A tryptophan on a loop of the target, a transferase from Cellulomonas (possibly just one domain of it), was the most distinctive residue of the site addressed by this 86-residue minibinder. All structures and binding effects described here were computed, and none was measured.

Target sequence: MRACAVQIESVDGAVRRYRRHPNGGGLVEVTATVAESATVHESAYVESGSVLGDGTHVGPGCWIESGARIGTDVTVGQNAHLGSGSRIGDGARIGANARLGTSVVVAAGARVAIDARVADRGVVLDRRRARSSDFQTAA

Starting binder: QEKIELKLGAEKVILTRGGETTEIAPEDVGVIHLFGDGKALLNIRDGNIIKRMVLKQEKPSPPRTFTPKDIPALSETETFRFRLIR

Folding the sequences together gives this model.
């Protein structure tokens, strides 16, 4: 028995194929790589070429655009929009309703606030790491 | 750039595109994303395929996402006006 792919047609007539991710039922475009242990909510979309690592959790209503690279144990809050090519480090936390532009970098362990806007090519650092850096500099 | 109007109601959804109005059963409306930057994503089931529009809101609004479960729970009709991007 073969599972049917879900087809989504864009206005220009292009059709892309999606499969329901076993863990959560989210729609994953067939070229994306999503770890089996990752959870993708049934109302979320993962677009072409994106990569989601082990233990990552994608909440309801999220749109993860093409080529995003999301590490392990990341939490993506509800209704987040991650722009194309964004890179999200291991253990990062993306707040609900966050809007990340294209090619954004979120450092490992970093936290993006609820409702935050991160411009294209923006960088979000782990503030806990900043305290460690201050100690190193003082020595 | 084509004008799109969407009226969301618990009992019916009305889409106006190019001056033509279409009634869509609420169960055929997929996830609707209204992003705070004015971009929106609309997914509508049409038979065995989902048709997607990427839209720009004419008036900015707070970010919202409507899942298929949210439409029947609406207490009033909400109207949104967009321009079609792709």
């Amino acid at each position: 028995m073969r599972a049917c792919a879900v087809q989504i047609e864009s206005v220009d007539g292009a059709v892309r194929r999606y499969r329901r991710h076993p863990n959560g039922g989210g729609l994953v475009e067939v070229t994306a790589t999503v770890a089996e242990s990752a959870t993708v909510h049934e109302s979320a979309y993962v677009e072409s070429g994106s990569v989601l690592g082990d233990g990552t959790h994608v909440g309801p209503g999220c749109w993860i655009e093409s080529g995003a690279r999301i590490g392990t144990d990341v939490t993506v809050g509800q209704n987040a929009h991650l722009g194309s090519g964004s890179r999200i480090g291991d253990g990062a936390r993306i707040g609900a309703n966050a809007r990340l532009g294209t090619s954004v970098v979120v450092a490992a362990g970093a936290r993006v606030a609820i409702d935050a806007r991160v411009a294209d090519r923006g960088v979000v650092l782990d503030r806990r790491r900043a305290r460690s850096s201050d100690f190193q500099t003082a020595a | 750039q084509e004008k799109i109007e969407l009226k969301l109601g618990a009992e019916k959804v009305i889409l106006t595109r190019g001056g033509e109005t279409t009634e869509i059963a609420p169960e055929d409306v997929g996830v609707i994303h209204l992003f705070g930057d004015g971009k929106a994503l609309l997914n509508i089931r049409d038979g065995n395929i989902i048709k997607r529009m990427v839209l720009k809101q004419e008036k900015p609004s707070p970010p919202r996402t409507f899942t298929p479960k949210d439409i029947p729970a609406l207490s009033e009709t909400e109207t949104f006006r967009f321009r079609l991007i792709r």

That tryptophan, W63, lay against the binder's F35 and L41. Binder strand 6 paired with the target strand carrying Q7 and E9, while binder strand 4 reached target S43, Y45 and G61. Each step mutated the reference, meaning the best design up to then, and was compared with it.

I49Q made a far poorer predicted binder. The binder's isoleucine had rested on target Q7, E9 and V15, whereas glutamine reached only Q7. A new backbone hydrogen bond from binder F35 to target R99 evidently did not make up for losing that branched, nonpolar cover.

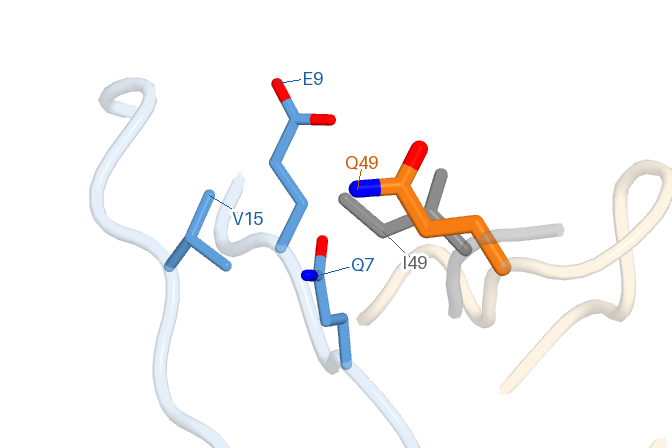
I49Q near target Q7, E9 and V15, with the old side chain gray, the new one orange and target residues blue. Throughout, dashed lines are the polar contacts of just the one model drawn; the description keeps to bonds found in a majority of the models.

With R17K/G36D, predicted binding was weaker. Binder position 17 gave up only a glancing contact with target V11. In the binder loop, aspartate 36 replaced glycine's backbone hydrogen bond to target R117 with packing and a salt bridge to the same residue. The charge pairing looked sensible, so the contacts left the decline unexplained.

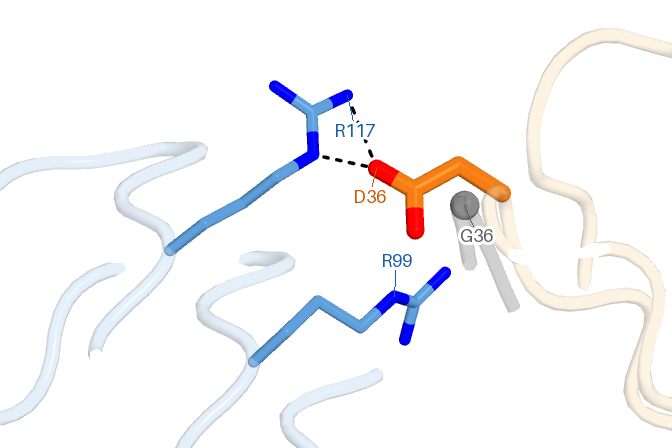
G36D with target R99 and R117.

L41W/I50Q came out far behind in the prediction, with no reliable placement on the target. Binder L41 had touched target W63, and binder I50 had lain against target V6 and I8 while its backbone bonded to Q7 and E9. Crowding at 41 or polarity at 50 could have been responsible.

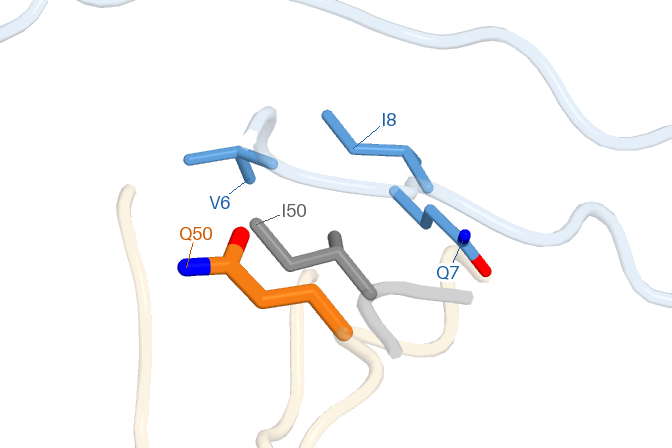
I50Q with target V6, Q7 and I8.

R52Y/R86L ranked far lower and yielded no trustworthy complex. Binder R52 had contacted target I8, paired its backbone with E9 and formed a salt bridge with E47, which tyrosine could not supply. Binder R86 had only grazed target V11 and E65, making position 52 the likelier cause.

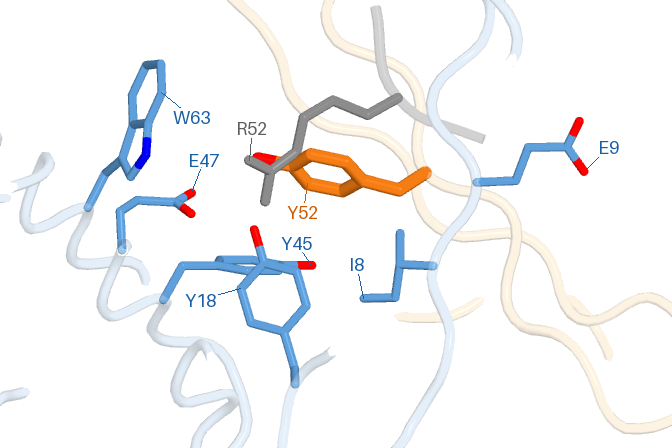
R52Y among target I8, E9, Y45, E47 and W63.

The predicted effect of F35L/I50P was strongly negative, and the binding mode became uncertain. Leucine removed the binder's aromatic ring from target W63 and H81. Proline lacks a backbone NH, so at binder position 50 it would be expected to disrupt the pairing with the target strand.

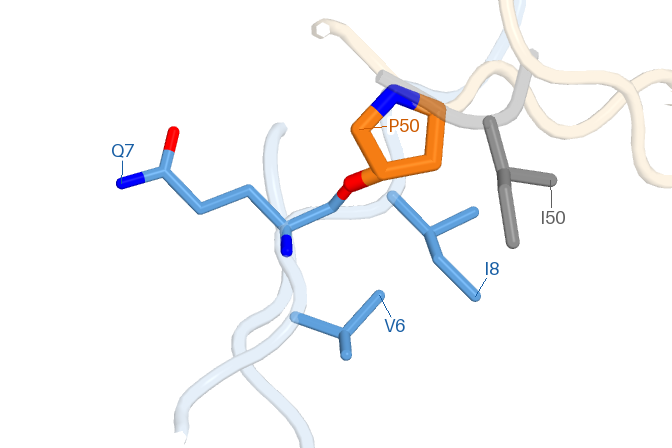
I50P beside target V6, Q7 and I8.

R52K was a poorer predicted binder. Lysine kept the contacts with target I8 and E9 and the E47 salt bridge, and the binder even gained contacts with target N79 and R99 elsewhere. Arginine's broad guanidinium group may have suited E47 better, a difference the contacts alone did not reveal.

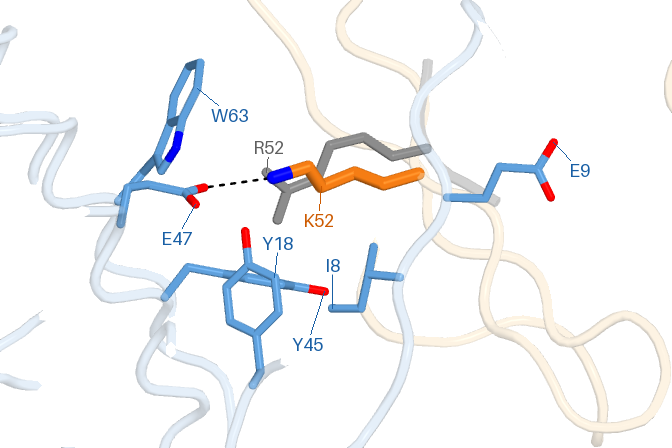
R52K among target I8, E9, Y45, E47 and W63.

Predicted binding was much weaker for F35Y/L41G, which could not be positioned with confidence. Both binder residues had leaned on target W63. One gained a hydroxyl, while the other lost its side chain and took on glycine's flexibility, which tends to destabilize a strand. Their effects could not be separated.

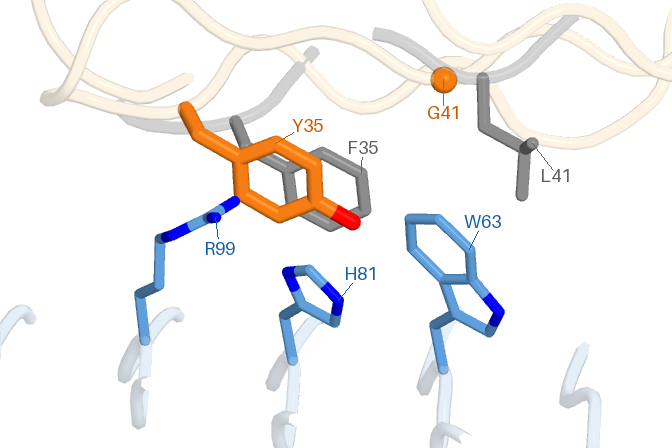
F35Y/L41G with target W63, H81 and R99.

I50K ranked far lower, with no dependable pose. This single mutation showed that binder position 50 mattered in its own right. A charged side chain was probably a bad partner for the nonpolar V6 and I8 of the target.

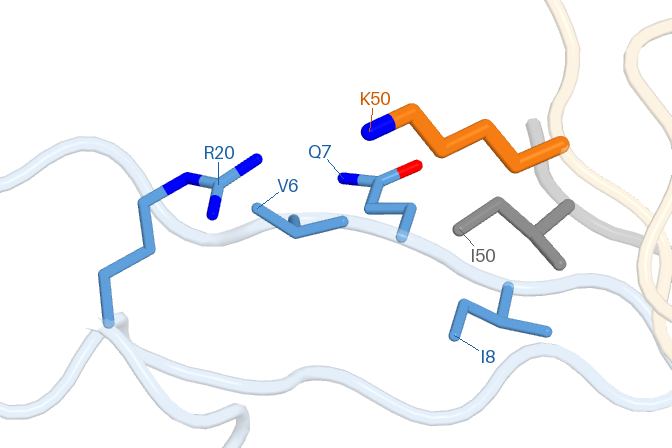
I50K with target V6, Q7, I8 and R20.

H33Y/R52A fell far behind in the prediction and left the complex poorly defined. Binder H33 had nestled against target G61 and hydrogen-bonded to its backbone, where tyrosine may have been too large. Alanine at 52 also removed the charge that had faced target E47.

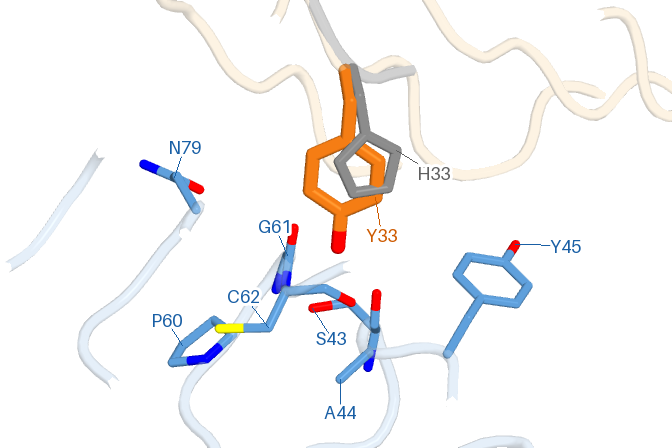
H33Y, laid onto the earlier design's pose, near target S43, Y45 and G61.

I4V was a better predicted binder and became the reference. Neither residue at this position in binder strand 1 had a lasting contact with the target. Elsewhere, binder H33 gained a hydrogen bond to the backbone of target S43 and contact with Y45, and binder D37 met target R99. The smaller side chain may have acted indirectly, by letting the binder's sheet settle differently.

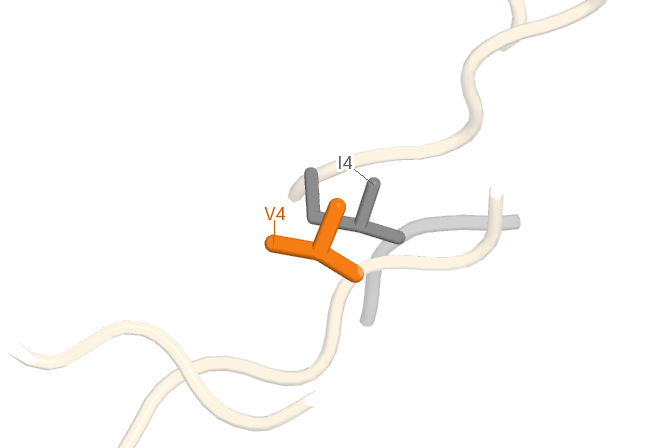
I4V, with no target residue close enough to be drawn.

I50L/R86S left predicted binding about the same and was not kept. Leucine preserved the packing on target V6 and I8 and the backbone pairing, suggesting that another aliphatic residue could serve. Serine gave up the salt bridge that binder R86 made to target E65 in this reference, with no evident net cost.

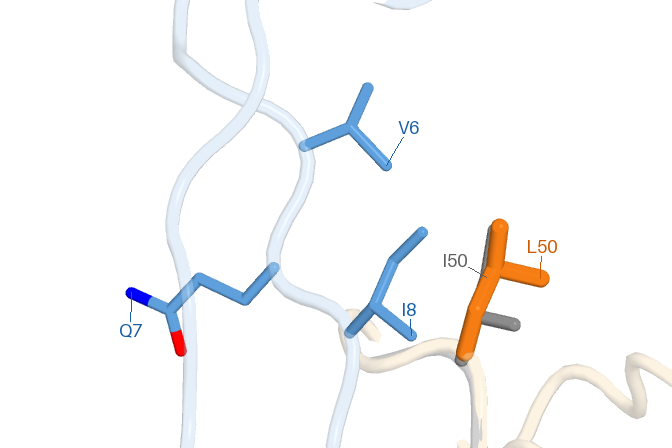
I50L with target V6, Q7 and I8.

For F35M/P63W, the predicted effect was strongly negative. Methionine still touched target W63 but lost H81. The binder's new loop tryptophan reached target N79 as well as N97, which proline had already contacted, while binder H33 lost target Y45. Losing either the aromatic ring or proline's rigidity may have outweighed the added contact.

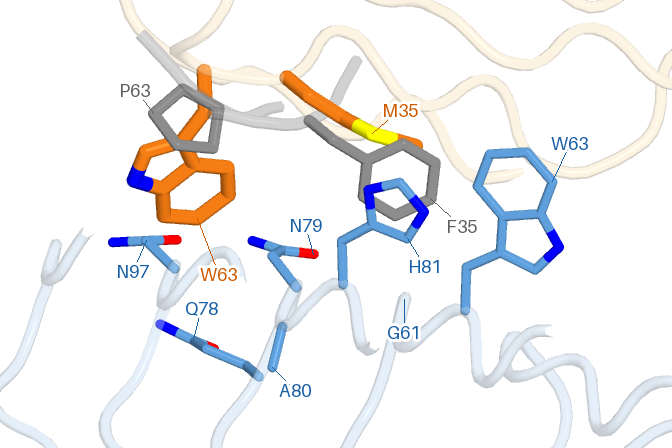
F35M/P63W with target W63, N79, H81 and N97.

H33D/I50Y made a much poorer predicted binder. The short, charged aspartate lost histidine's hold on target S43, Y45 and G61. Tyrosine retained the contacts with target V6 and I8 and the strand pairing. The visible damage was therefore at binder position 33, although a cost from tyrosine's bulk could not be excluded.

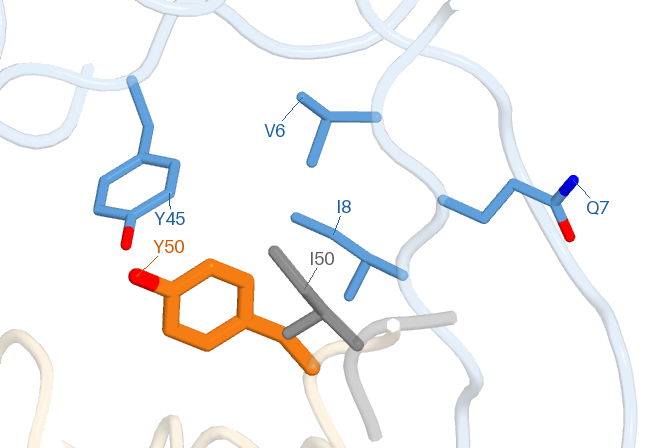
I50Y with target V6, Q7, I8 and Y45.

D37E ranked about level, and the reference stood. The binder's aspartate had hydrogen-bonded to target H81 and touched R99, whereas the longer glutamate formed salt bridges with R99 and R117. Binder H33 also lost its bond to target S43. The gains and losses may have cancelled, especially as exposed salt bridges often contribute little.

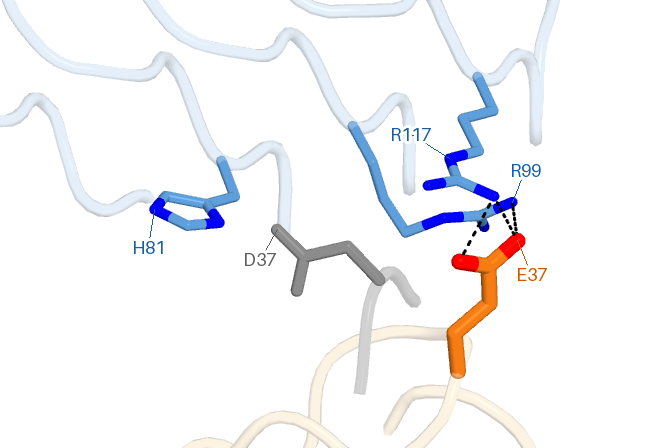
D37E with target H81, R99 and R117.

Predicted binding was stronger with G36L/K56Q, and both mutations were carried forward. Binder G36 had only brushed target R99, but leucine lay against R99, D115 and R117. Position 56 in binder strand 6 stayed clear of the target before and after. Leucine was the likelier contributor, perhaps by covering the nonpolar stems of those charged side chains, though it was never tested alone.

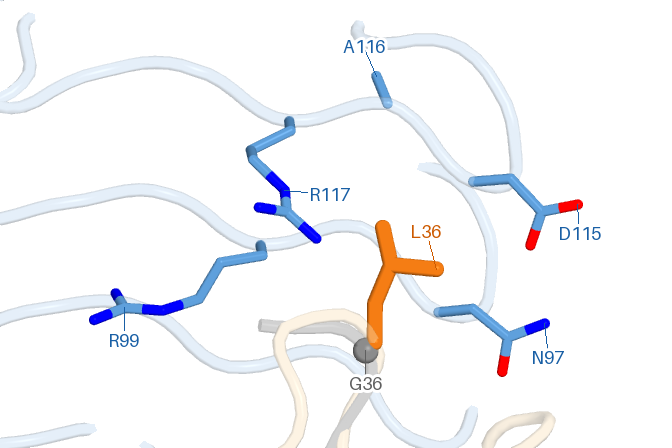
G36L with target R99, D115 and R117.

I14T/H33Q came out ahead in the prediction and became the reference. Binder position 14 had no persistent target contact in either form. Glutamine 33 kept the packing and backbone hydrogen bond at target G61 but let go of Y45. Binder V31, F35 and L36 gained target Y45, A80 and N97, respectively, while the binder's D37 salt bridge to target R99 and its contacts from K39 to W63 and M53 to V11 disappeared. A flexible, neutral amide may have fitted better here, but the credit belonged to the pair.

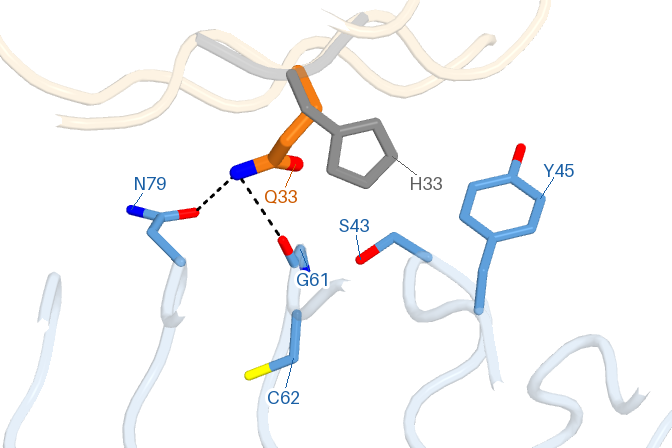
H33Q with target S43, Y45, G61 and N79.

F35I/L41F ranked far lower. Binder F35 had spanned target W63, N79, A80 and H81, of which isoleucine kept only H81. Phenylalanine 41 stayed on target W63 but lost Y45, and binder Q33 and L36 also shed contacts. Moving the aromatic ring to the neighbouring strand apparently failed to reproduce the fit.

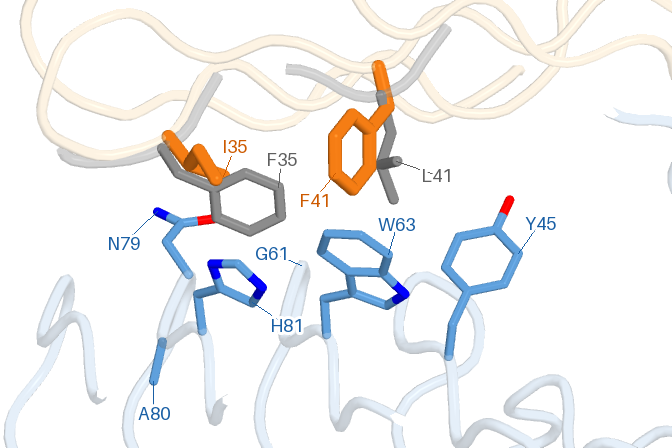
F35I/L41F with target Y45, W63, N79, A80 and H81.

R17V made little difference to predicted binding and was not retained. The binder's arginine had only skimmed target V11, and valine made no regular contact. Elsewhere, the binder gained contacts with target C62 and R117 and lost some with A80 and H81, consistent with a peripheral change that merely nudged the interface.

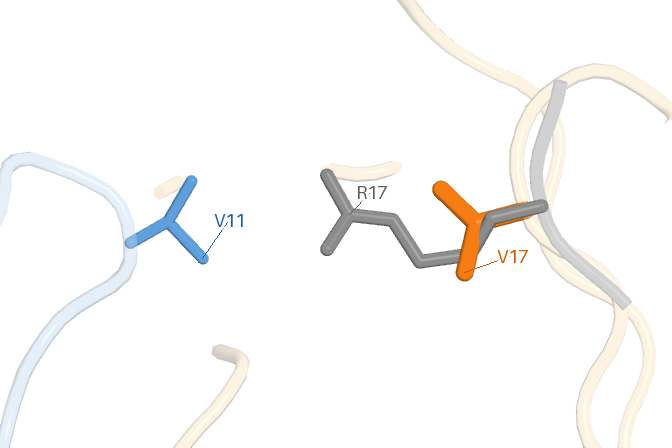
R17V near target V11.

The best design overall carried I4V/I14T/H33Q/G36L/K56Q. It was a far better predicted binder than the start, with a confidently modelled interface.

Final binder: QEKVELKLGAEKVTLTRGGETTEIAPEDVGVIQLFLDGKALLNIRDGNIIKRMVLQQEKPSPPRTFTPKDIPALSETETFRFRLIR

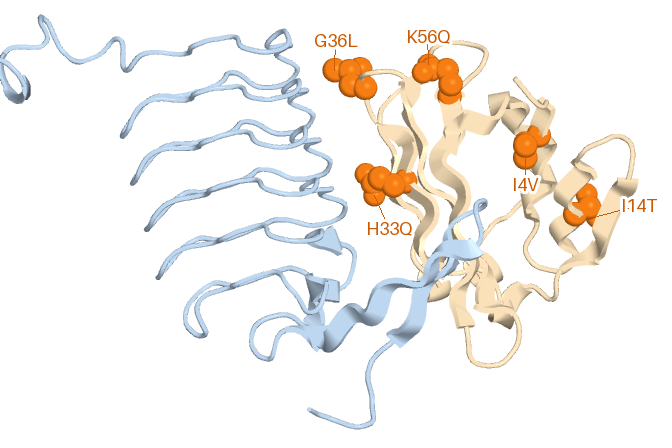
The whole final complex, with the target pale blue, the binder pale orange and side chains that differ from the start as orange spheres.

The predictions favored a binder whose strand 6 stayed paired with target Q7 and E9. Along it, they preferred isoleucine at binder position 49 over target V15, isoleucine or leucine at 50 against V6 and I8, and arginine at 52 facing E47. Around target W63, they favored binder F35 and L41, although every replacement there came with a second mutation. The best design also placed a neutral hydrogen-bonding glutamine at 33 against target G61 and leucine at 36 over N97, R99 and D115.

The changes to avoid, by these predictions, were glutamine at binder position 49, lysine at 50 and even lysine for arginine at 52. Paired mutations also argued against proline or glutamine at 50, aspartate or tyrosine at 33, and reshaping 35 or 41. Added salt bridges to target R99 and R117 brought no predicted gain, whereas a small trim away from the interface, I4V, did.